# Nanobody design log: anti-anti-sigma regulatory factor from *Micromonospora*

The target is an anti-anti-sigma regulatory factor, or one domain of it; such proteins help control gene transcription in bacteria. The binder is a nanobody (VHH). Both the structures and the binding effects here are computed estimates, and only experiments could confirm them.

Target sequence: MSRMTCEVREGSPVTVVRLHGGLDLSSMRSVHRALDRCLVAQPDALVVDLGDVTVRDRLALSVFAAAARRAAGWPAVPFVLCAPPPEAASWLAESTAGRAVPVRRDVAEAARTAGAPPRPAYGPGWSP
Starting nanobody sequence: QVQLVESGGGLVQAGGSLRLSCTASGYTISGYNMAWYRQAPGKERELVAAINPGGSTKYADSVKGRFTISRDNTKNTVSLQMDSLKPEDTAVYYCNALYMGRGGADFERFWGQGTQVTVSS

The predicted pose of the binder on its target:
């Protein structure tokens, strides 16, 4: 049984979900539930970091296209993936459903794409 | 250049009313989801109210029945009528425009600079 961990960082400028572990048909349900909870909370934007994901079954990647479709509903939430492993990157580029999902290199670029506010409450001379 | 400019903020006594206005320049708002967000000191930015191109609205539970969002596409303006104001409504209020293409793949988002609302007890 594949183990998938979903680490959620709610906040400004975006909510970030980091996924860790193997993605297959058994683990995609936990990913679906985590993304659904995030979308119900109606964040400014939702970014999913795939940098520590091992794709074990390409069919499970459809969970991200489904999330993007739900995010485009009402009220709409910008939804962006980042740091996909090679198998995920190939699927996103090759499939009609996958090409509908925005993809970026890392969290910073994904947050910029999702339309996060320019430079947060911390300006020059301030730190988080 | 695309800009959203908020106005109408200020200081008001608890129980009072304010009307915020947001005017867009550089594009038309007719195809955009428009929203008001707020951020109080030390807290995260939160959605207050949203309105889509078709006129459907959504409100945060904390403001339902007290706040009303509206849009006027001919004036390129979205407004927030805030009644029965409470000290807890004190925040910087931001206007937001979001275009969301089919399937979420193509989106465009703009933020205003914010306008301060202060509700004194």
């Amino acid at each position: 049984m594949s183990r998938m961990t979903c680490e959620v960082r709610e906040g400004s400028p975006v909510t970030v979900v980091r996924l860790h572990g193997g993605l297959d048909l058994s683990s995609m349900r936990s990913v679906h539930r985590a993304l659904d909870r995030c979308l119900v909370a109606q964040p400014d934007a939702l970014v999913v970091d795939l940098g520590d994901v091992t794709v074990r079954d390409r069919l499970a990647l459809s969970v991200f296209a489904a999330a993007a479709r739900r995010a485009a509903g009402w009220p709409a939430v910008p939804f962006v993936l980042c740091a996909p492993p090679p198998e995920a990157a190939s699927w996103l580029a090759e499939s009609t459903a996958g090409r509908a999902v925005p993809v970026r290199r890392d969290v910073a670029e994904a947050a910029r794409t999702a339309g996060a506010p320019p430079r947060p409450a911390y300006g020059p001379g301030w730190s988080p | 250049q695309v800009q959203l400019v908020e106005s109408g903020g200020g200081l008001v006594q608890a129980g009072g009313s304010l009307r915020l206005s947001c005017t867009a320049s550089g594009y038309t708002i007719s195809g955009y989801n428009m929203a008001w967000y707020r951020q109080a000191p030390g807290k995260e930015r939160e959605l207050v109210a949203a309105i889509n191109p078709g006129g459907s609205t959504k409100y945060a539970d904390s403001v339902k029945g007290r706040f009303t969002i509206s849009r006027d596409n001919t004036k390129n303006t979205v407004s927030l009528q805030m009644d029965s104001l409470k000290p807890e409504d004190t925040a910087v209020y931001y206007c937001n425009a979001l275009y969301m293409g089919r399937g979420g793949a193509d989106f465009e988002r703009f933020w205003g600079q914010g306008t301060q609302v202060t509700v004194s007890s």

Residues are numbered sequentially along each chain shown, not by an antibody scheme.

In the starting model, three patches of the nanobody share the work. N33 in CDR1 and A50 and N52 in CDR2 sit against target W74, with K58 next door on target P75. CDR3 covers a mostly greasy surface: L98 and M100 lie over target A76 and P78, M100 also reaches A72 and V77, and F107 contacts P78, V80, P102, T113 and A114. A105 pairs backbone to backbone with target A100. At the edge, the side chains of R109, W111 and E44 hydrogen-bond to the backbone of target D44, G115 and S12, while Y37 rests on D44.

Each step applies one or two mutations to the current lead. A variant replaces the lead only if its predicted binding is better.

## Step 1: F107->N

The mutation is F107->N, in CDR3. F107->N vs. the current lead, predicted binding: a large advantage to the current lead, which stays in place.

F107 is the aromatic residue that contacts target P78, V80, P102, T113 and A114. With N107, the model no longer settles on a reliable way of docking, so there are no new contacts to read. A likely reason is polarity: asparagine is a poor replacement for a greasy ring among prolines, valine and alanine.

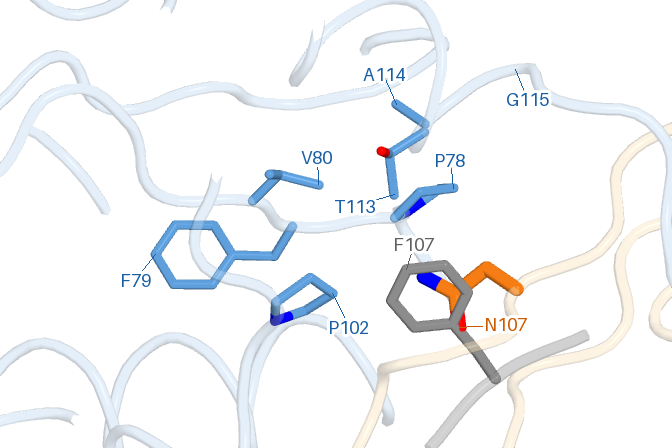
Close-up of F107->N, with the old side chain in gray, the new one in orange and target residues, including P78, V80, P102 and T113, in blue. Here and below, any dashes link polar atoms that lie close in one sampled model; the text counts only contacts that most of the models share.

## Step 2: L98->F

The mutation is L98->F, in CDR3. Predicted binding after L98->F is far worse than that of the current lead, so the lead is unchanged.

L98 contacts target A76 and P78. F98 keeps the greasy character but is bulkier, and the predicted complex loses its defined arrangement. Size is the plausible problem: the space that suits leucine here may not take a phenyl ring.

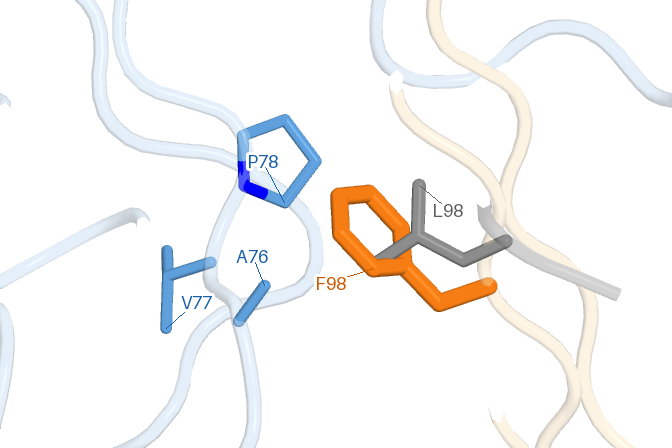
Close-up of L98->F, with target residues A76, V77 and P78.

## Step 3: I51->F and N52->V

Two CDR2 mutations go in together, I51->F and N52->V. Here's what the pair is predicted to do to this binder: it lowers affinity by a large margin. Neither is carried forward.

In the lead, N52 packs against target W74, while I51 makes only marginal contact with it. The double variant has no dependable docked model. Added bulk at 51 or the lost polar group at 52 could each be responsible, and this step cannot separate them.

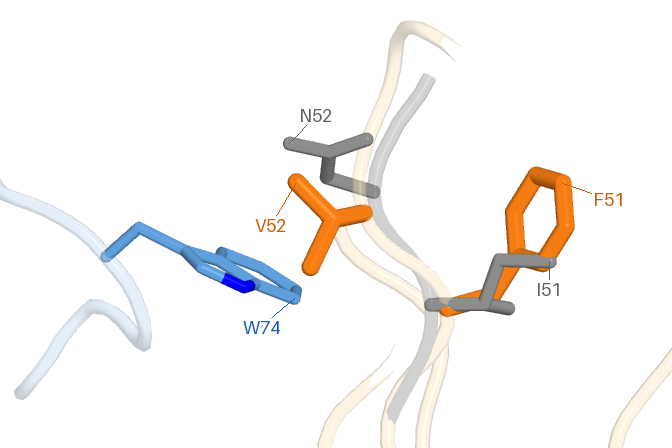
Close-up of I51->F and N52->V, with the variant laid onto the earlier design's pose beside target W74.

## Step 4: G101->S

The mutation is G101->S, in CDR3. Variant G101->S: predicted affinity parity. A tie does not displace the lead, so G101 stays.

G101 just grazes target A72, and S101 does the same. Serine adds a small polar side chain where there is little contact to gain or lose, which probably explains the flat result.

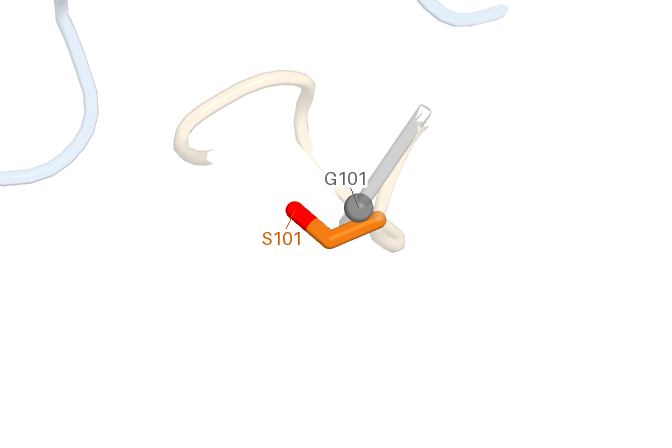
Close-up of G101->S, where no target residue is close enough to be drawn.

## Step 5: S56->G and L98->P

The mutations are S56->G in CDR2 and L98->P in CDR3. The double variant's engagement with the target likely fades, and by a large margin; the current lead is kept.

S56 has only slight contact with target W74, whereas L98 sits on A76 and P78. The variant gives no trustworthy pose. Proline restricts the backbone and lacks leucine's flexible side chain, so it is a reasonable suspect, but the two mutations are not tested apart.

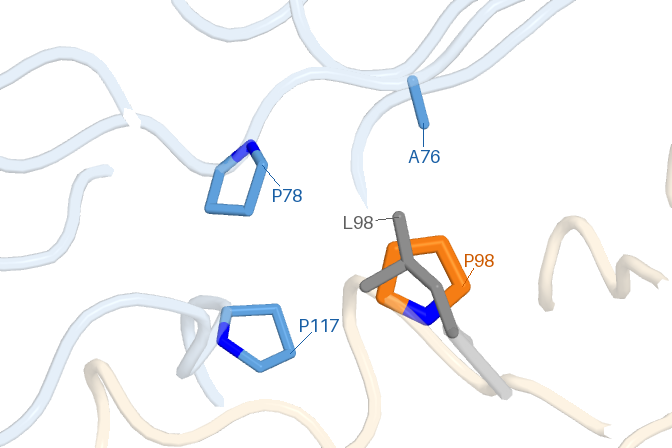
Close-up of L98->P, with target residues A76, P78 and P117.

## Step 6: A105->K

The mutation is A105->K, in CDR3. A105->K vs. the current lead, predicted binding: a tie. The lead keeps its alanine.

A105 packs on target A100 and shares a backbone-to-backbone hydrogen bond with it. In the variant, that bond is no longer seen. Instead, the K105 side chain hydrogen-bonds to the backbone of target G98 and lies along R99, A100, V101 and P102. The new contacts may simply offset the lost one, with lysine's positive charge close to target R99 as a possible cost.

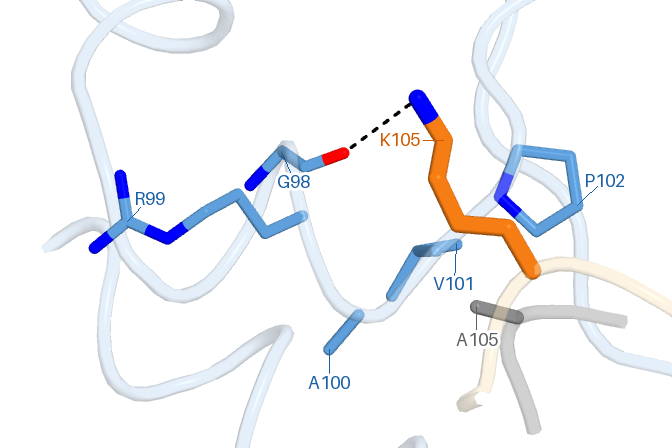
Close-up of A105->K, with target residues G98, R99, A100, V101 and P102.

## Step 7: N33->T and A105->I

The mutations are N33->T in CDR1 and A105->I in CDR3. Predicted binding with both in place is far worse than that of the current lead, and neither is kept.

N33 packs on target W74; A105 packs on and pairs with target A100. The model finds no convincing placement for the double variant. Both new side chains are branched close to the backbone, which may suit one or both sites badly, but the blame cannot be assigned.

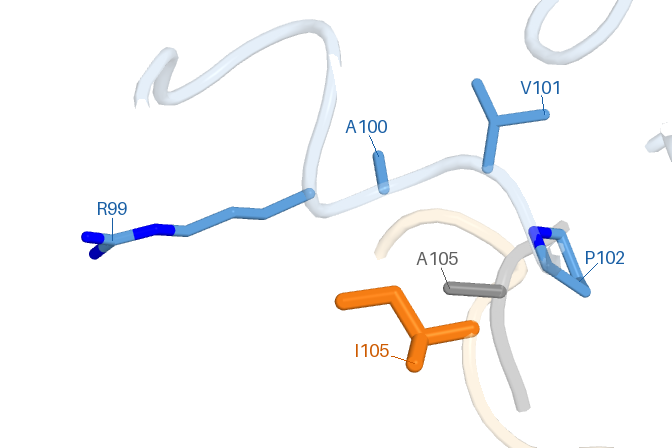
Close-up of A105->I, with target residues R99, A100, V101 and P102.

## Step 8: F107->L

The mutation is F107->L, in CDR3. Here's what it is predicted to do to this binder: it keeps affinity unchanged. F107 remains in the lead.

L107 still packs on target P78 and T113, though the contacts F107 makes with V80, P102 and A114 are gone. The nanobody also shifts, and E44 loses its packing on target G11. Leucine is smaller but just as greasy, which may be why this position tolerates it when it did not tolerate asparagine.

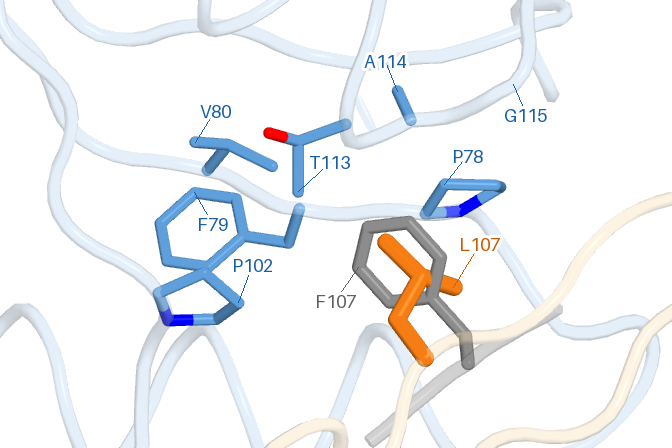
Close-up of F107->L, with target residues including P78, V80, P102, T113 and A114.

## Step 9: K58->Y

The mutation is K58->Y, in CDR2. Variant K58->Y: predicted affinity gain. It becomes the current lead, and Y58 is carried forward.

K58 packs only on target P75. Y58 covers both P75 and W74, and the neighboring framework residue L47 now touches P75 too. An aromatic ring suits a tryptophan and a proline better than a charged, flexible chain does, which is the likely source of the gain.

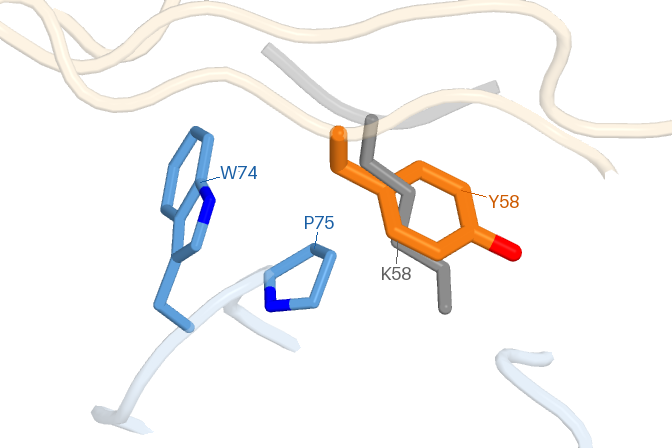
Close-up of K58->Y, with target residues W74 and P75.

## Step 10: A105->W

The mutation is A105->W, in CDR3, now on the lead that carries Y58. The A105->W variant's engagement with the target likely remains steady, so the lead is not replaced.

The pose moves considerably. W105 buries itself among target A45, V47, P78, F79, V80, P102, R104, A110 and A114, and binder D106 forms a salt bridge with target R104. In exchange, the backbone pairing with A100 disappears, E44 and R45 let go of G11 and P117, and L98 leaves A76. The gains and losses appear to cancel.

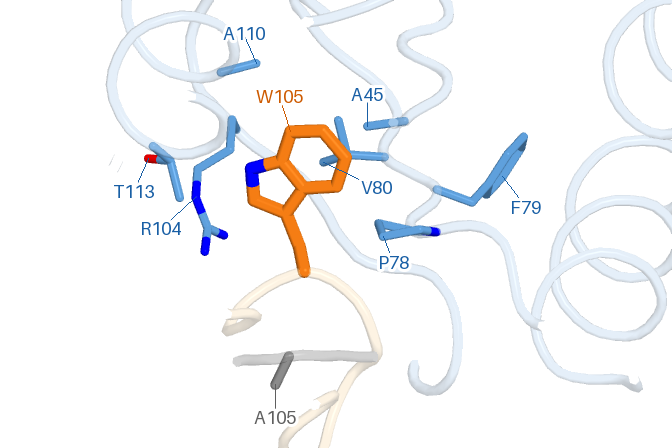
Close-up of A105->W, with the old binder laid onto the new pose near target residues A45, F79, V80, R104 and A110.

## Step 11: N33->Y and A50->T

The mutations are N33->Y in CDR1 and A50->T in CDR2. N33->Y with A50->T vs. the current lead, predicted binding: a large advantage to the current lead, which is retained.

Both original residues pack on target W74. Both replacements are larger, and the model cannot place the variant with any certainty. Crowding around the tryptophan is a fair guess, though either mutation could be the cause.

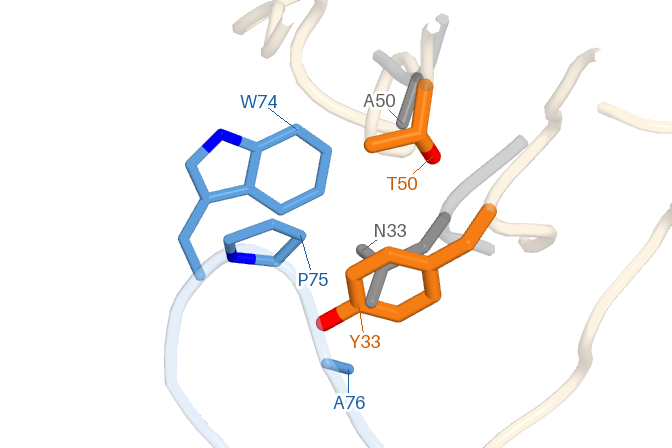
Close-up of N33->Y and A50->T, with target residues W74, P75 and A76.

## Step 12: Y58->S

The mutation is Y58->S, in CDR2, at the position changed in step 9. Predicted binding after Y58->S is worse than that of the current lead, so tyrosine stays.

S58 still touches the same two target residues as Y58, W74 and P75. What it lacks is the ring: a small polar side chain offers far less surface to a tryptophan and a proline, which probably accounts for the drop.

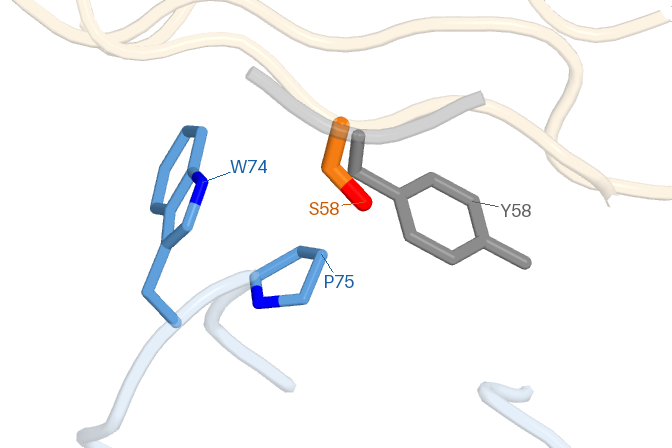
Close-up of Y58->S, with target residues W74 and P75.

## Step 13: L98->F

The mutation is L98->F, in CDR3, the same as in step 2 but now alongside Y58. Here's what it is predicted to do to this binder: it lowers affinity by a large margin. L98 stays.

The lead's leucine packs on target A76 and P78, and phenylalanine again leaves the complex without a settled model. Y58 does not rescue it, which fits the idea that the extra bulk is poorly accommodated.

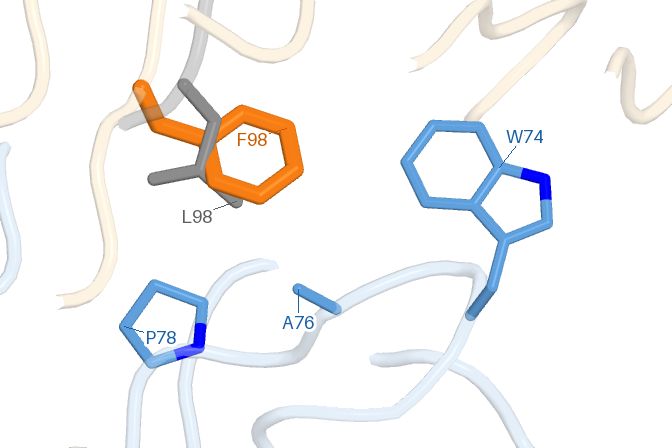
Close-up of L98->F, with target residues W74, A76 and P78.

## Step 14: N52->S and F107->I

The mutations are N52->S in CDR2 and F107->I in CDR3. Variant N52->S with F107->I: predicted affinity gain. Both are carried forward in the new current lead.

S52 still packs on target W74. I107 keeps P78 and P102 but gives up the contacts F107 had with V80, T113 and A114. The listed contacts therefore do not explain the improvement, and the credit cannot be divided. Isoleucine does at least keep position 107 greasy, as leucine did in step 8.

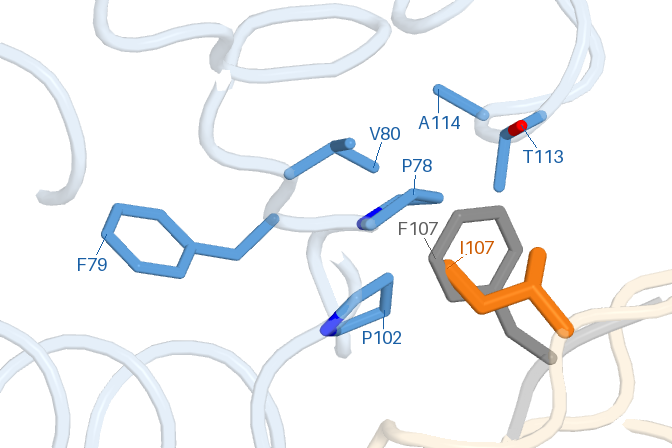
Close-up of F107->I, with target residues including P78, V80, P102, T113 and A114.

## Step 15: M100->Y and I107->T

The mutations are M100->Y and I107->T, both in CDR3. The double variant's engagement with the target likely fades, by a large margin, and the lead is unchanged.

Y100 holds on to target A72, A76 and P78 but loses V77. T107 keeps P78 and loses P102. Nearby, L98 comes off A76, and A105 loses both its packing on A100 and its backbone bond there. Replacing two greasy side chains with more polar ones may loosen this stretch of CDR3, though their effects are not separated.

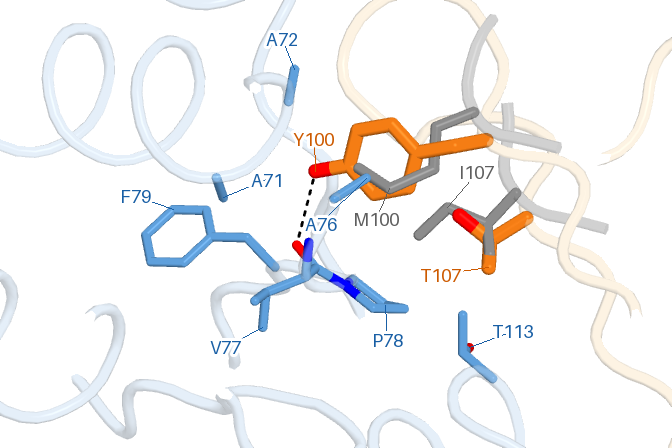
Close-up of M100->Y and I107->T, with target residues including A72, A76, V77, P78 and T113.

## Step 16: S52->Y

The mutation is S52->Y, in CDR2. S52->Y vs. the current lead, predicted binding: a large advantage to the current lead, so serine is kept.

Both S52 and Y52 pack on target W74, so the contacts alone do not account for so large a loss. Tyrosine's much greater size is a possible cause, if the space beside W74 is already filled by its neighbors.

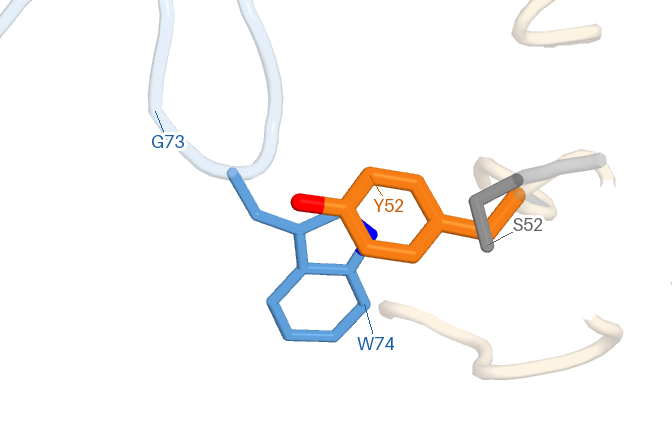
Close-up of S52->Y, with target residues G73 and W74.

## Step 17: N33->D

The mutation is N33->D, in CDR1. Predicted binding after N33->D is better than that of the current lead, and D33 is carried forward.

D33 packs on target W74 just as N33 does. The only other listed change is that framework residue L47 gains contact with target Q42. Aspartate is close to asparagine in size but negatively charged; the contacts show no partner for that charge, so the reason for the gain stays open.

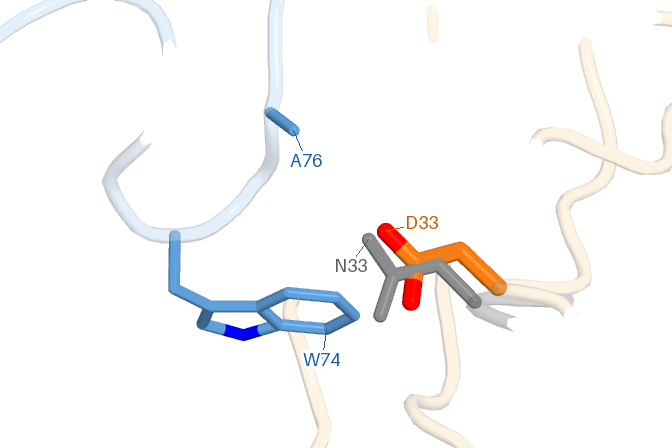
Close-up of N33->D, with target residues W74 and A76.

## The final design

The last lead is the best design overall. It carries N33->D, N52->S, K58->Y and F107->I, and its predicted binding is far better than that of the starting nanobody.

Final nanobody sequence: QVQLVESGGGLVQAGGSLRLSCTASGYTISGYDMAWYRQAPGKERELVAAISPGGSTYYADSVKGRFTISRDNTKNTVSLQMDSLKPEDTAVYYCNALYMGRGGADIERFWGQGTQVTVSS

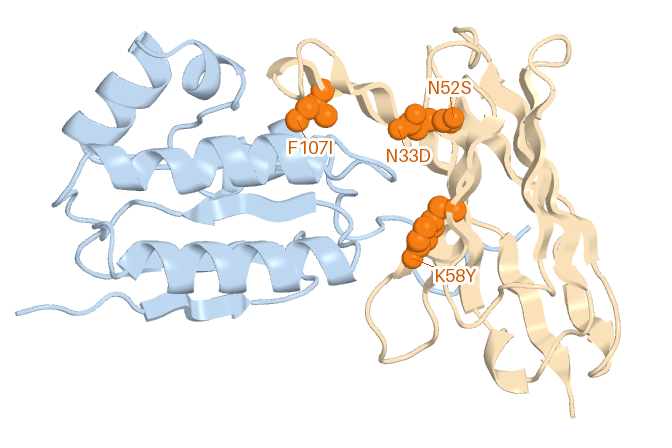
The whole final complex, with the target in pale blue, the binder in pale orange and the side chains that differ from the start as orange spheres.

## What this target wants from a binder

The predictions favor a binder that surrounds target W74 with compact side chains and one well-placed ring. Position 58 is the clearest case: tyrosine beats both lysine and serine there, over W74 and P75. Position 52 favors something small and polar, since tyrosine alone is costly and valine fails alongside I51->F. At position 33, aspartate improves on asparagine, while threonine and tyrosine appear only in failing pairs, so the case against them is weaker. A50 is best left small, with the same caution.

In CDR3, position 107 calls for a greasy side chain against target P78 and its neighbors. Phenylalanine and leucine come out level, isoleucine belongs to an improved pair, asparagine fails alone and threonine fails in a pair. Position 98 favors leucine: phenylalanine fails twice, and proline fails together with S56->G. M100 covers A72, A76, V77 and P78, and its one replacement, tyrosine, is part of a losing pair.

Position 105 is more forgiving. Alanine, lysine and tryptophan are predicted to bind about equally well through quite different contacts, although isoleucine fails in combination with N33->T. Position 101 accepts glycine or serine.

At the edge, the final model keeps the R109 and W111 side chains bonded to the target backbone and adds a salt bridge between binder R45 and target D44. None of these residues is varied, so keeping them is a cautious choice rather than a tested rule. What to avoid, on these predictions, is a polar side chain at 107 or extra bulk at 98 or 52.